Interviewer: How does the starting design, a 92-residue minibinder, sit on its target, a DUF2240 family protein from Methanocella?

Target sequence: MSDLELAVARAFQLRGKSRLNRTEFTFALAYELKWFTPEESKDVLDAALKQGLLKEEGGKLAPTFNVKGVVVPADFKPGMAILEKKSLFDRTLDLLASAGIDRATALEMIGKKQKEYGGLVTPEVAALIIAKEKKLNIEPYVDEAYRQVLEKKY

Starting binder: SDEGDRELVFTSTEEDEDENSTLTVELKLKVDKNNNILKYTLEVEYEEDGEKYYYKEDVDGDGKTEKGLQLALLNLIKFFPDEDIIEFLKIQ

The two are predicted to dock like this:
Amino acid sequence: MSDLELAVARAFQLRGKSRLNRTEFTFALAYELKWFTPEESKDVLDAALKQGLLKEEGGKLAPTFNVKGVVVPADFKPGMAILEKKSLFDRTLDLLASAGIDRATALEMIGKKQKEYGGLVTPEVAALIIAKEKKLNIEPYVDEAYRQVLEKKY
Amino acid sequence: SDEGDRELVFTSTEEDEDENSTLTVELKLKVDKNNNILKYTLEVEYEEDGEKYYYKEDVDGDGKTEKGLQLALLNLIKFFPDEDIIEFLKIQ
Repeated sequence: MSDLELAVARAFQLRGKSRLNRTEFTFALAYELKWFTPEESKDVLDAALKQGLLKEEGGKLAPTFNVKGVVVPADFKPGMAILEKKSLFDRTLDLLASAGIDRATALEMIGKKQKEYGGLVTPEVAALIIAKEKKLNIEPYVDEAYRQVLEKKY
Repeated sequence: SDEGDRELVFTSTEEDEDENSTLTVELKLKVDKNNNILKYTLEVEYEEDGEKYYYKEDVDGDGKTEKGLQLALLNLIKFFPDEDIIEFLKIQ
């Protein structure tokens, strides 16, 4: 069963409905499950329609397979991050570099930012705060950071 | 400080003319006198063409500030402007 099939199944399972409108489907993926950005969720919907996993009738989406019997693993993480070889931290350093902040400067800024929060934030969370302050697009990274914090034992 | 527990509330509304939609986010933080995050509540309401969609999340700080602080900060940077982050910093 493909990752796309699992993602579709989970969106319907989460809502407990056999039919969802487009917004219900994309909202589940973007805000409830936090797997994709809102724009990525629209792309997932389009792909599911093109692949025949969903059909749209009367403004409502319905799956073309039995979603109730699908077991979605608890560690399932669909989408673009499945191929990531770099750590989140390294990718946040790349993000800051894209704004002209070299690695040495970024590490200094991260260290100062961590100190501002009493040493209670990870380097990657500190880096994302800095990126937000620099008006950079943090959307591709923030949900991954959120999941890492939730899953981390303290 | 003699301040007891308090609640900080952040609210943001974002409209998208192309989608005819509105996203409203409310983040409530319950903090103690030492600014440890005791609990946070995130509420997300999305409206499109008059229909509303809703999500709510509650997280207890469990007496450890690292998890609660980082989750609060990530929600602040995701949904809120820099002014709210700066305001949050002033209480840390």

Designer: All structures and outcomes here are computed, with no experiment behind them. The binder's first helix lays Leu69, Leu73, Leu74 and Ile77 along a largely hydrophobic target surface that includes Tyr117, Val125, Ile129, Val142 and Tyr146. Its strands rest against target Thr23, Phe27 and Tyr31, and its tail lies by target Tyr117.

Interviewer: The opening round changes leucine 74 to proline. What happens?

Designer: Predicted affinity falls. Leu74, in the first helix, nestles among target Val125, Val142, Ala145 and Tyr146, whereas the proline variant cannot be placed reliably. Proline lacks the backbone hydrogen a helix needs, so it probably distorts the helix while filling less space.

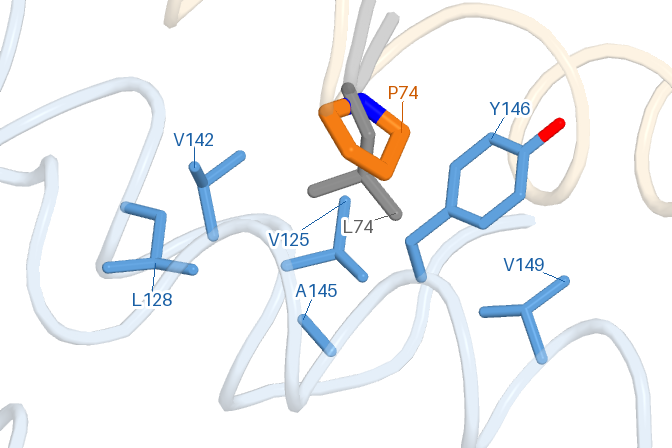
Leucine 74 to proline on the earlier pose, with the old side chain gray, the new one orange, and target residues including Val125, Val142 and Tyr146 blue. Dashes in these pictures mark polar contacts in a single prediction; the text counts only contacts that most of the models share.

Interviewer: What about lysine 78 to threonine?

Designer: It comes out behind in the prediction. Further along that helix, Lys78 touches target Val142 and forms a salt bridge with Asp143, though it also sits near the target's like-charged Lys34. With threonine, the pose is uncertain. Losing the bridge plausibly costs more than relieving any repulsion gains.

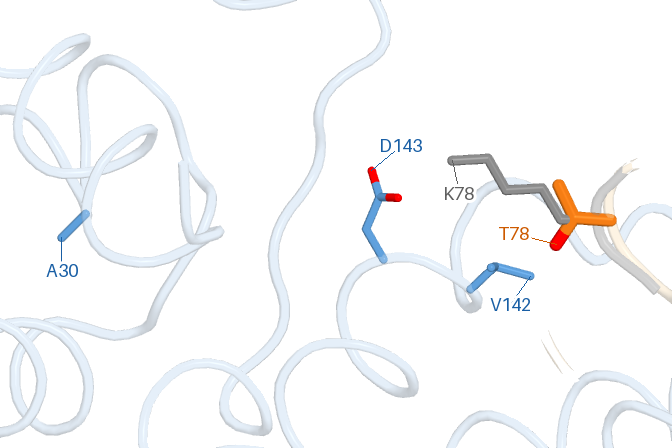
Lysine 78 to threonine, with target Ala30, Val142 and Asp143.

Interviewer: And glutamine 70 to asparagine?

Designer: Predicted affinity rises, making this the incumbent, the design that further swaps build on. In the first helix, Gln70 hydrogen-bonds to target Thr122, including its backbone, and leans on Val121 and Val149. Asn70 bonds to the backbones of both target Leu120 and Thr122, keeps those valines and adds Val125. The shorter amide seems to fit this spot more closely.

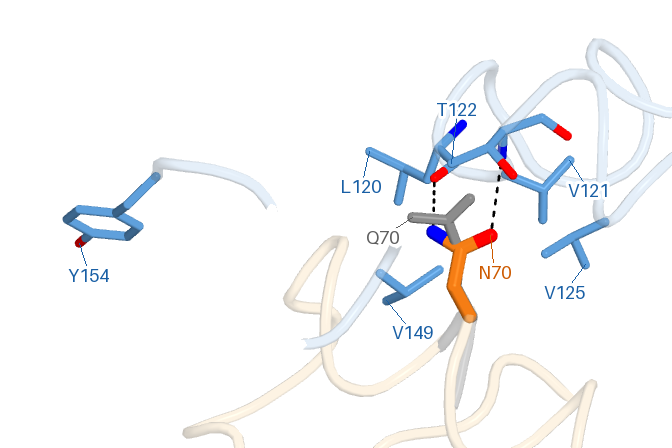
Glutamine 70 to asparagine, with target Leu120, Val121, Thr122, Val125 and Val149.

Interviewer: How does glutamate 66 to asparagine fare?

Designer: The swap is computed to be unfavorable. Glu66, at the start of the first helix, rests on target Leu120 and pairs with Lys152. The variant has no dependable pose. A neutral amide cannot form that salt bridge, which may be part of the cost.

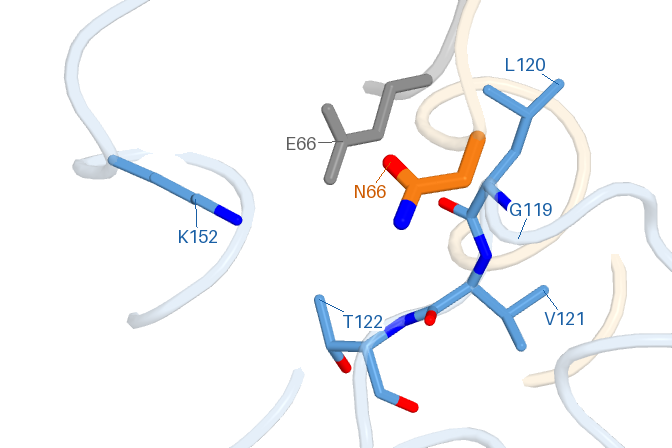
Glutamate 66 to asparagine on the earlier pose, near target Leu120 and Lys152.

Interviewer: This round combines glutamate 66 to proline, lysine 67 to glutamate and asparagine 75 to glutamine. The result?

Designer: The trio comes out behind the incumbent in the prediction, with no clear placement. All lie in the first helix. Proline removes the charge that pairs with target Lys152, and glutamate reverses that of Lys67, which touches target Leu150 and bonds to its backbone. Asn75 only grazes target Tyr146. No single swap can be blamed.

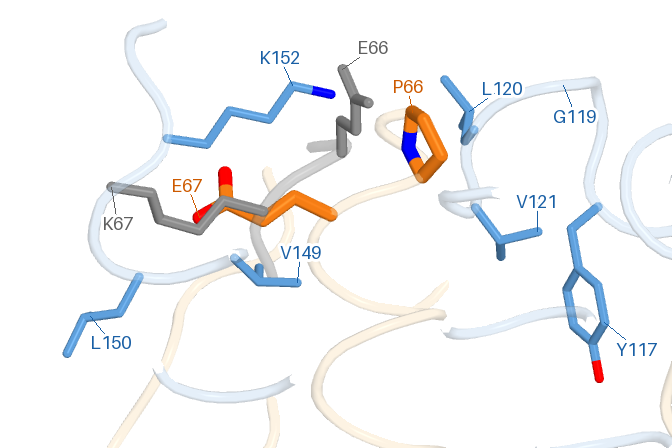
Lysine 67 to glutamate and glutamate 66 to proline on the earlier pose, near target Leu120, Leu150 and Lys152.

Interviewer: What does leucine 89 to valine do?

Designer: Predicted affinity falls sharply. Leu89, in the tail loop, only brushes target Tyr117, Ile129 and Glu133, yet valine leaves the binder without a convincing pose. Such faint contacts do not explain so large a loss.

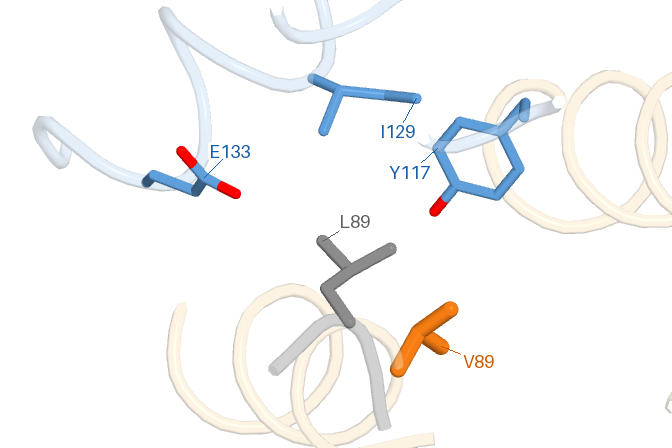
Leucine 89 to valine on the earlier pose, with target Tyr117, Ile129 and Glu133.

Interviewer: And threonine 65 to serine?

Designer: That is computed to be unfavorable. In the loop before the first helix, neither residue keeps contact with the target. Binder Ile85 gains a contact with target Lys132, which leaves the decline unexplained.

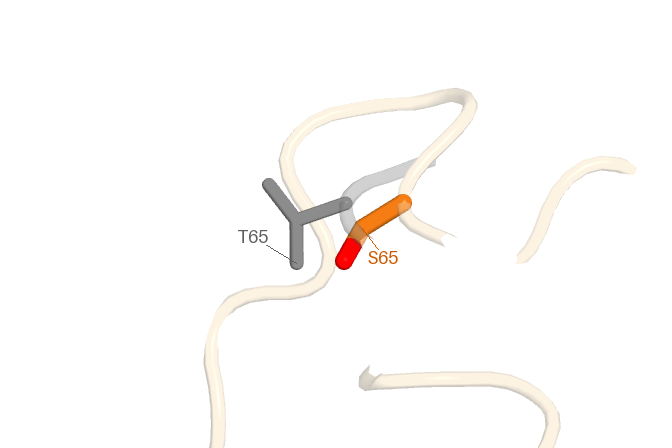
Threonine 65 to serine, with the old binder laid onto the new pose and no target residue close enough to draw.

Interviewer: What comes of leucine 74 to isoleucine?

Designer: It lands behind in the prediction. The incumbent's Leu74 fits against target Val125, Ala145 and Tyr146, while isoleucine yields no trustworthy arrangement. Isoleucine is the same size but branches nearer the backbone. Together with the proline result, this suggests that shape and helix preference matter here, beyond being hydrophobic.

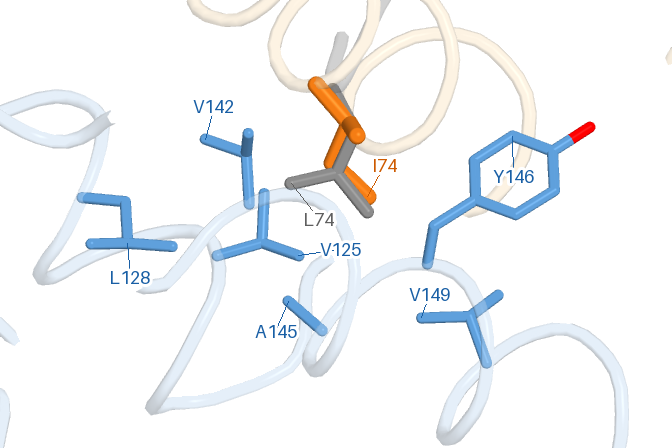
Leucine 74 to isoleucine on the earlier pose, near target Val125, Ala145 and Tyr146.

Interviewer: How about lysine 67 to glycine, lysine 78 to leucine and isoleucine 86 to valine together?

Designer: Predicted affinity falls steeply, and the pose becomes unreliable. Glycine removes the side chain beside target Leu150 and may loosen the helix, while leucine cannot replace the salt bridge to target Asp143. Ile86, in the second helix, has no lasting target contact. Their separate effects are unknown.

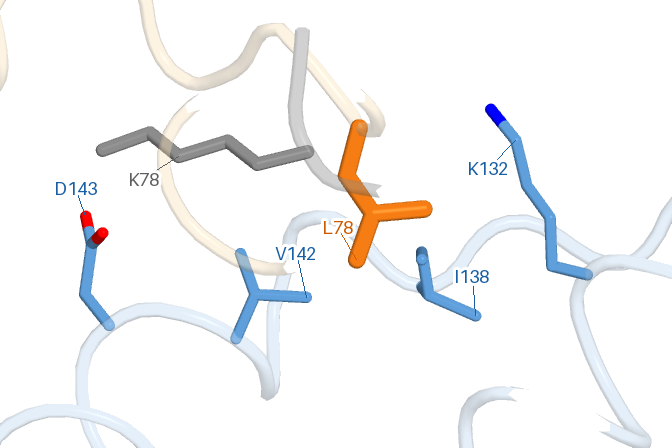
Lysine 78 to leucine on the earlier pose, with target Lys132, Ile138, Val142 and Asp143.

Interviewer: What happens with isoleucine 77 to aspartate?

Designer: It is computed to be strongly unfavorable. From the first helix, Ile77 tucks among target Leu128, Lys132, Ile138 and Val142, and its backbone hydrogen-bonds to that lysine. The variant finds no settled position. Burying a charge among mostly oily side chains strips away its water, a likely reason for the penalty.

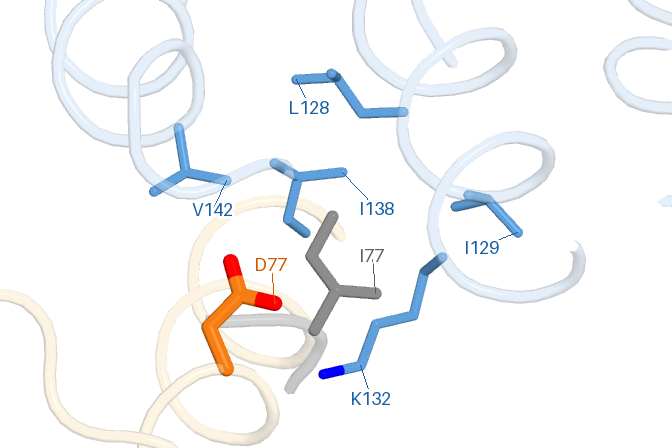
Isoleucine 77 to aspartate on the earlier pose, near target Leu128, Lys132, Ile138 and Val142.

Interviewer: And glutamate 57 to serine?

Designer: Predicted affinity is essentially unchanged, so the incumbent stays. Glu57, on the fourth strand, hydrogen-bonds to target Tyr146, and the shorter serine loses touch. That bond appears dispensable, though a contact gained between binder Ile85 and target Lys132 could offset its loss.

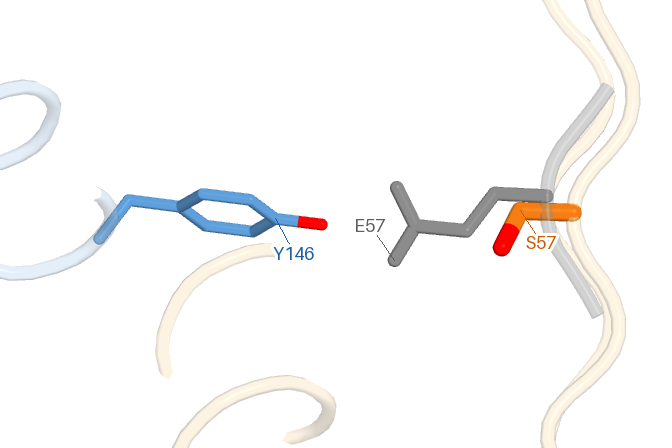
Glutamate 57 to serine, with target Tyr146.

Interviewer: Where does glutamate 66 to aspartate land?

Designer: Behind the incumbent in the prediction. Asp66 keeps the contact with target Leu120 and the bridge to Lys152, and adds packing and a hydrogen bond with Tyr154. Elsewhere, binder Ile85 meets target Lys132, but like charges approach: binder Glu19 nears target Glu39, and binder Lys78 nears target Lys34. Those repulsions may contribute. Since asparagine also loses, glutamate's length may matter more than charge alone.

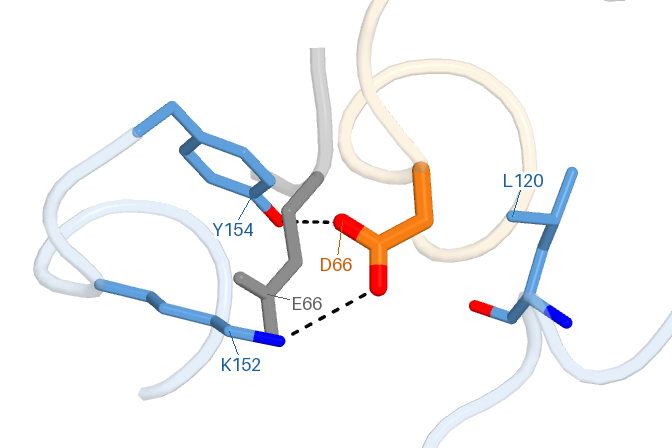
Glutamate 66 to aspartate, with the old binder laid onto the new pose beside target Leu120, Lys152 and Tyr154.

Interviewer: This round has asparagine 35 to aspartate, asparagine 70 to aspartate and glutamate 83 to proline. How does it do?

Designer: It comes out far behind in the prediction, without a credible pose. Neither Asn35, in a loop, nor Glu83, in the second helix, holds a target contact. Asn70 bonds to the backbone of target Leu120 and Thr122, and aspartate lacks its hydrogen-donating amide. That is one suspect, but proline could also disturb the second helix.

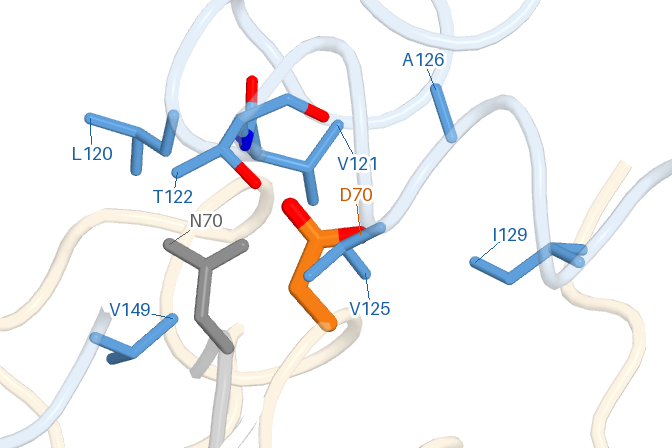
Asparagine 70 to aspartate on the earlier pose, near target Leu120, Val121, Thr122 and Val125.

Interviewer: What about leucine 89 to proline?

Designer: Predicted affinity rises greatly, and this becomes the incumbent. Where leucine skims target Tyr117, Ile129 and Glu133, proline skims just Tyr117. Its neighbors change more: binder Ile85 gains contacts with target Ile129 and Lys132, and binder Lys90 with target Glu116, while binder Gln92 leaves target Tyr117. Proline's ring restricts the backbone and may hold the tail in a useful shape, which valine presumably does not.

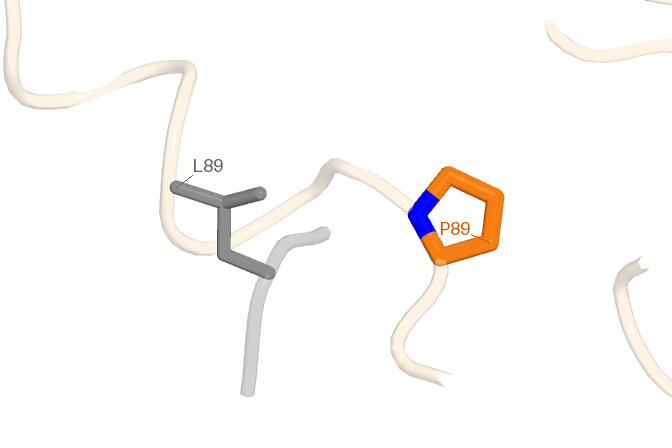
Leucine 89 to proline, with the old binder laid onto the new pose and no target residue near enough to show.

Interviewer: And leucine 23 to arginine, threonine 65 to serine and aspartate 82 to serine?

Designer: The combination is computed to be favorable, and all three are kept. Binder positions 23, on the second strand, and 65 have no steady hold on the target before or after. In the second helix, Asp82 touches target Lys132 and Lys135, forming a salt bridge with the latter. Ser82 stays against Lys132 and hydrogen-bonds to Lys135 instead. No swap earns individual credit, and Ser65 alone is unfavorable in the earlier prediction.

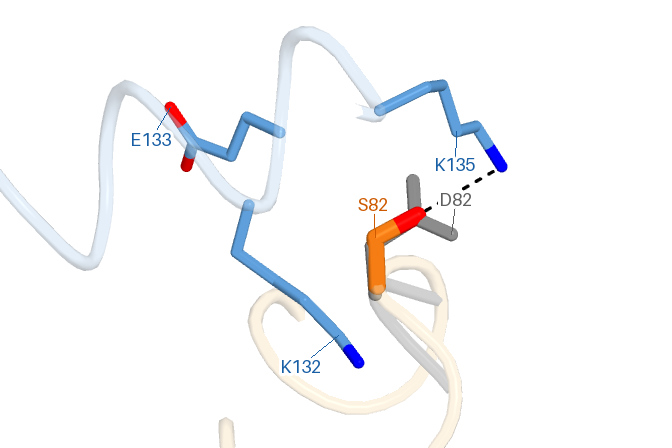
Aspartate 82 to serine, with target Lys132, Glu133 and Lys135.

Interviewer: Which design is best overall?

Designer: This one, carrying Arg23, Ser65, Asn70, Ser82 and Pro89. It comes out far ahead of the start in the prediction, with a confidently modelled interface.

Final binder: SDEGDRELVFTSTEEDEDENSTRTVELKLKVDKNNNILKYTLEVEYEEDGEKYYYKEDVDGDGKSEKGLNLALLNLIKFFPSEDIIEFPKIQ

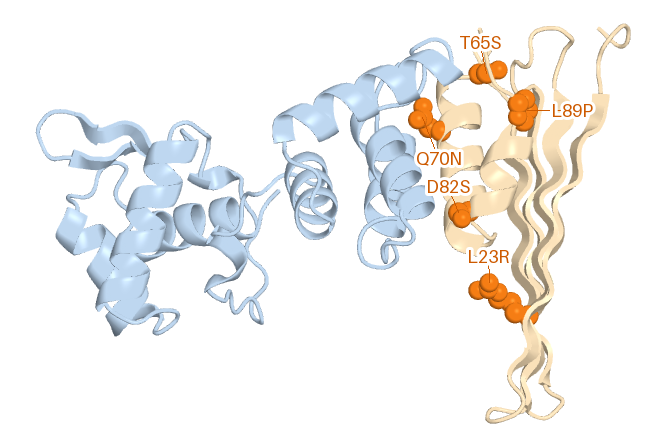
The whole final complex, with the target pale blue, the binder pale orange and side chains that differ from the start as orange spheres.

Interviewer: So what does this target want from a binder?

Designer: The predictions favor a helix presenting Leu69, Leu71, Leu73, Leu74 and Ile77 to the target's hydrophobic surface, with leucine preferred over the alternatives tried at 74. Around these, they favor asparagine at 70 to bond with the target's backbone, glutamate at 66, and lysine at 78 facing target Asp143.

They also favor proline at 89, in a tail whose Phe88, Lys90 and Ile91 gather around target Tyr117, with Ile91 bonding backbone to backbone with target Glu116 and Gly118. The starting strand contacts around target Phe27 are absent from the final interface, and binder position 57 tolerates serine.

The predictions argue against proline or isoleucine at 74, aspartate at 77, threonine at 78, shorter side chains at 66 and valine at 89. Aspartate at 70 is suspect too, though it appears only alongside other swaps.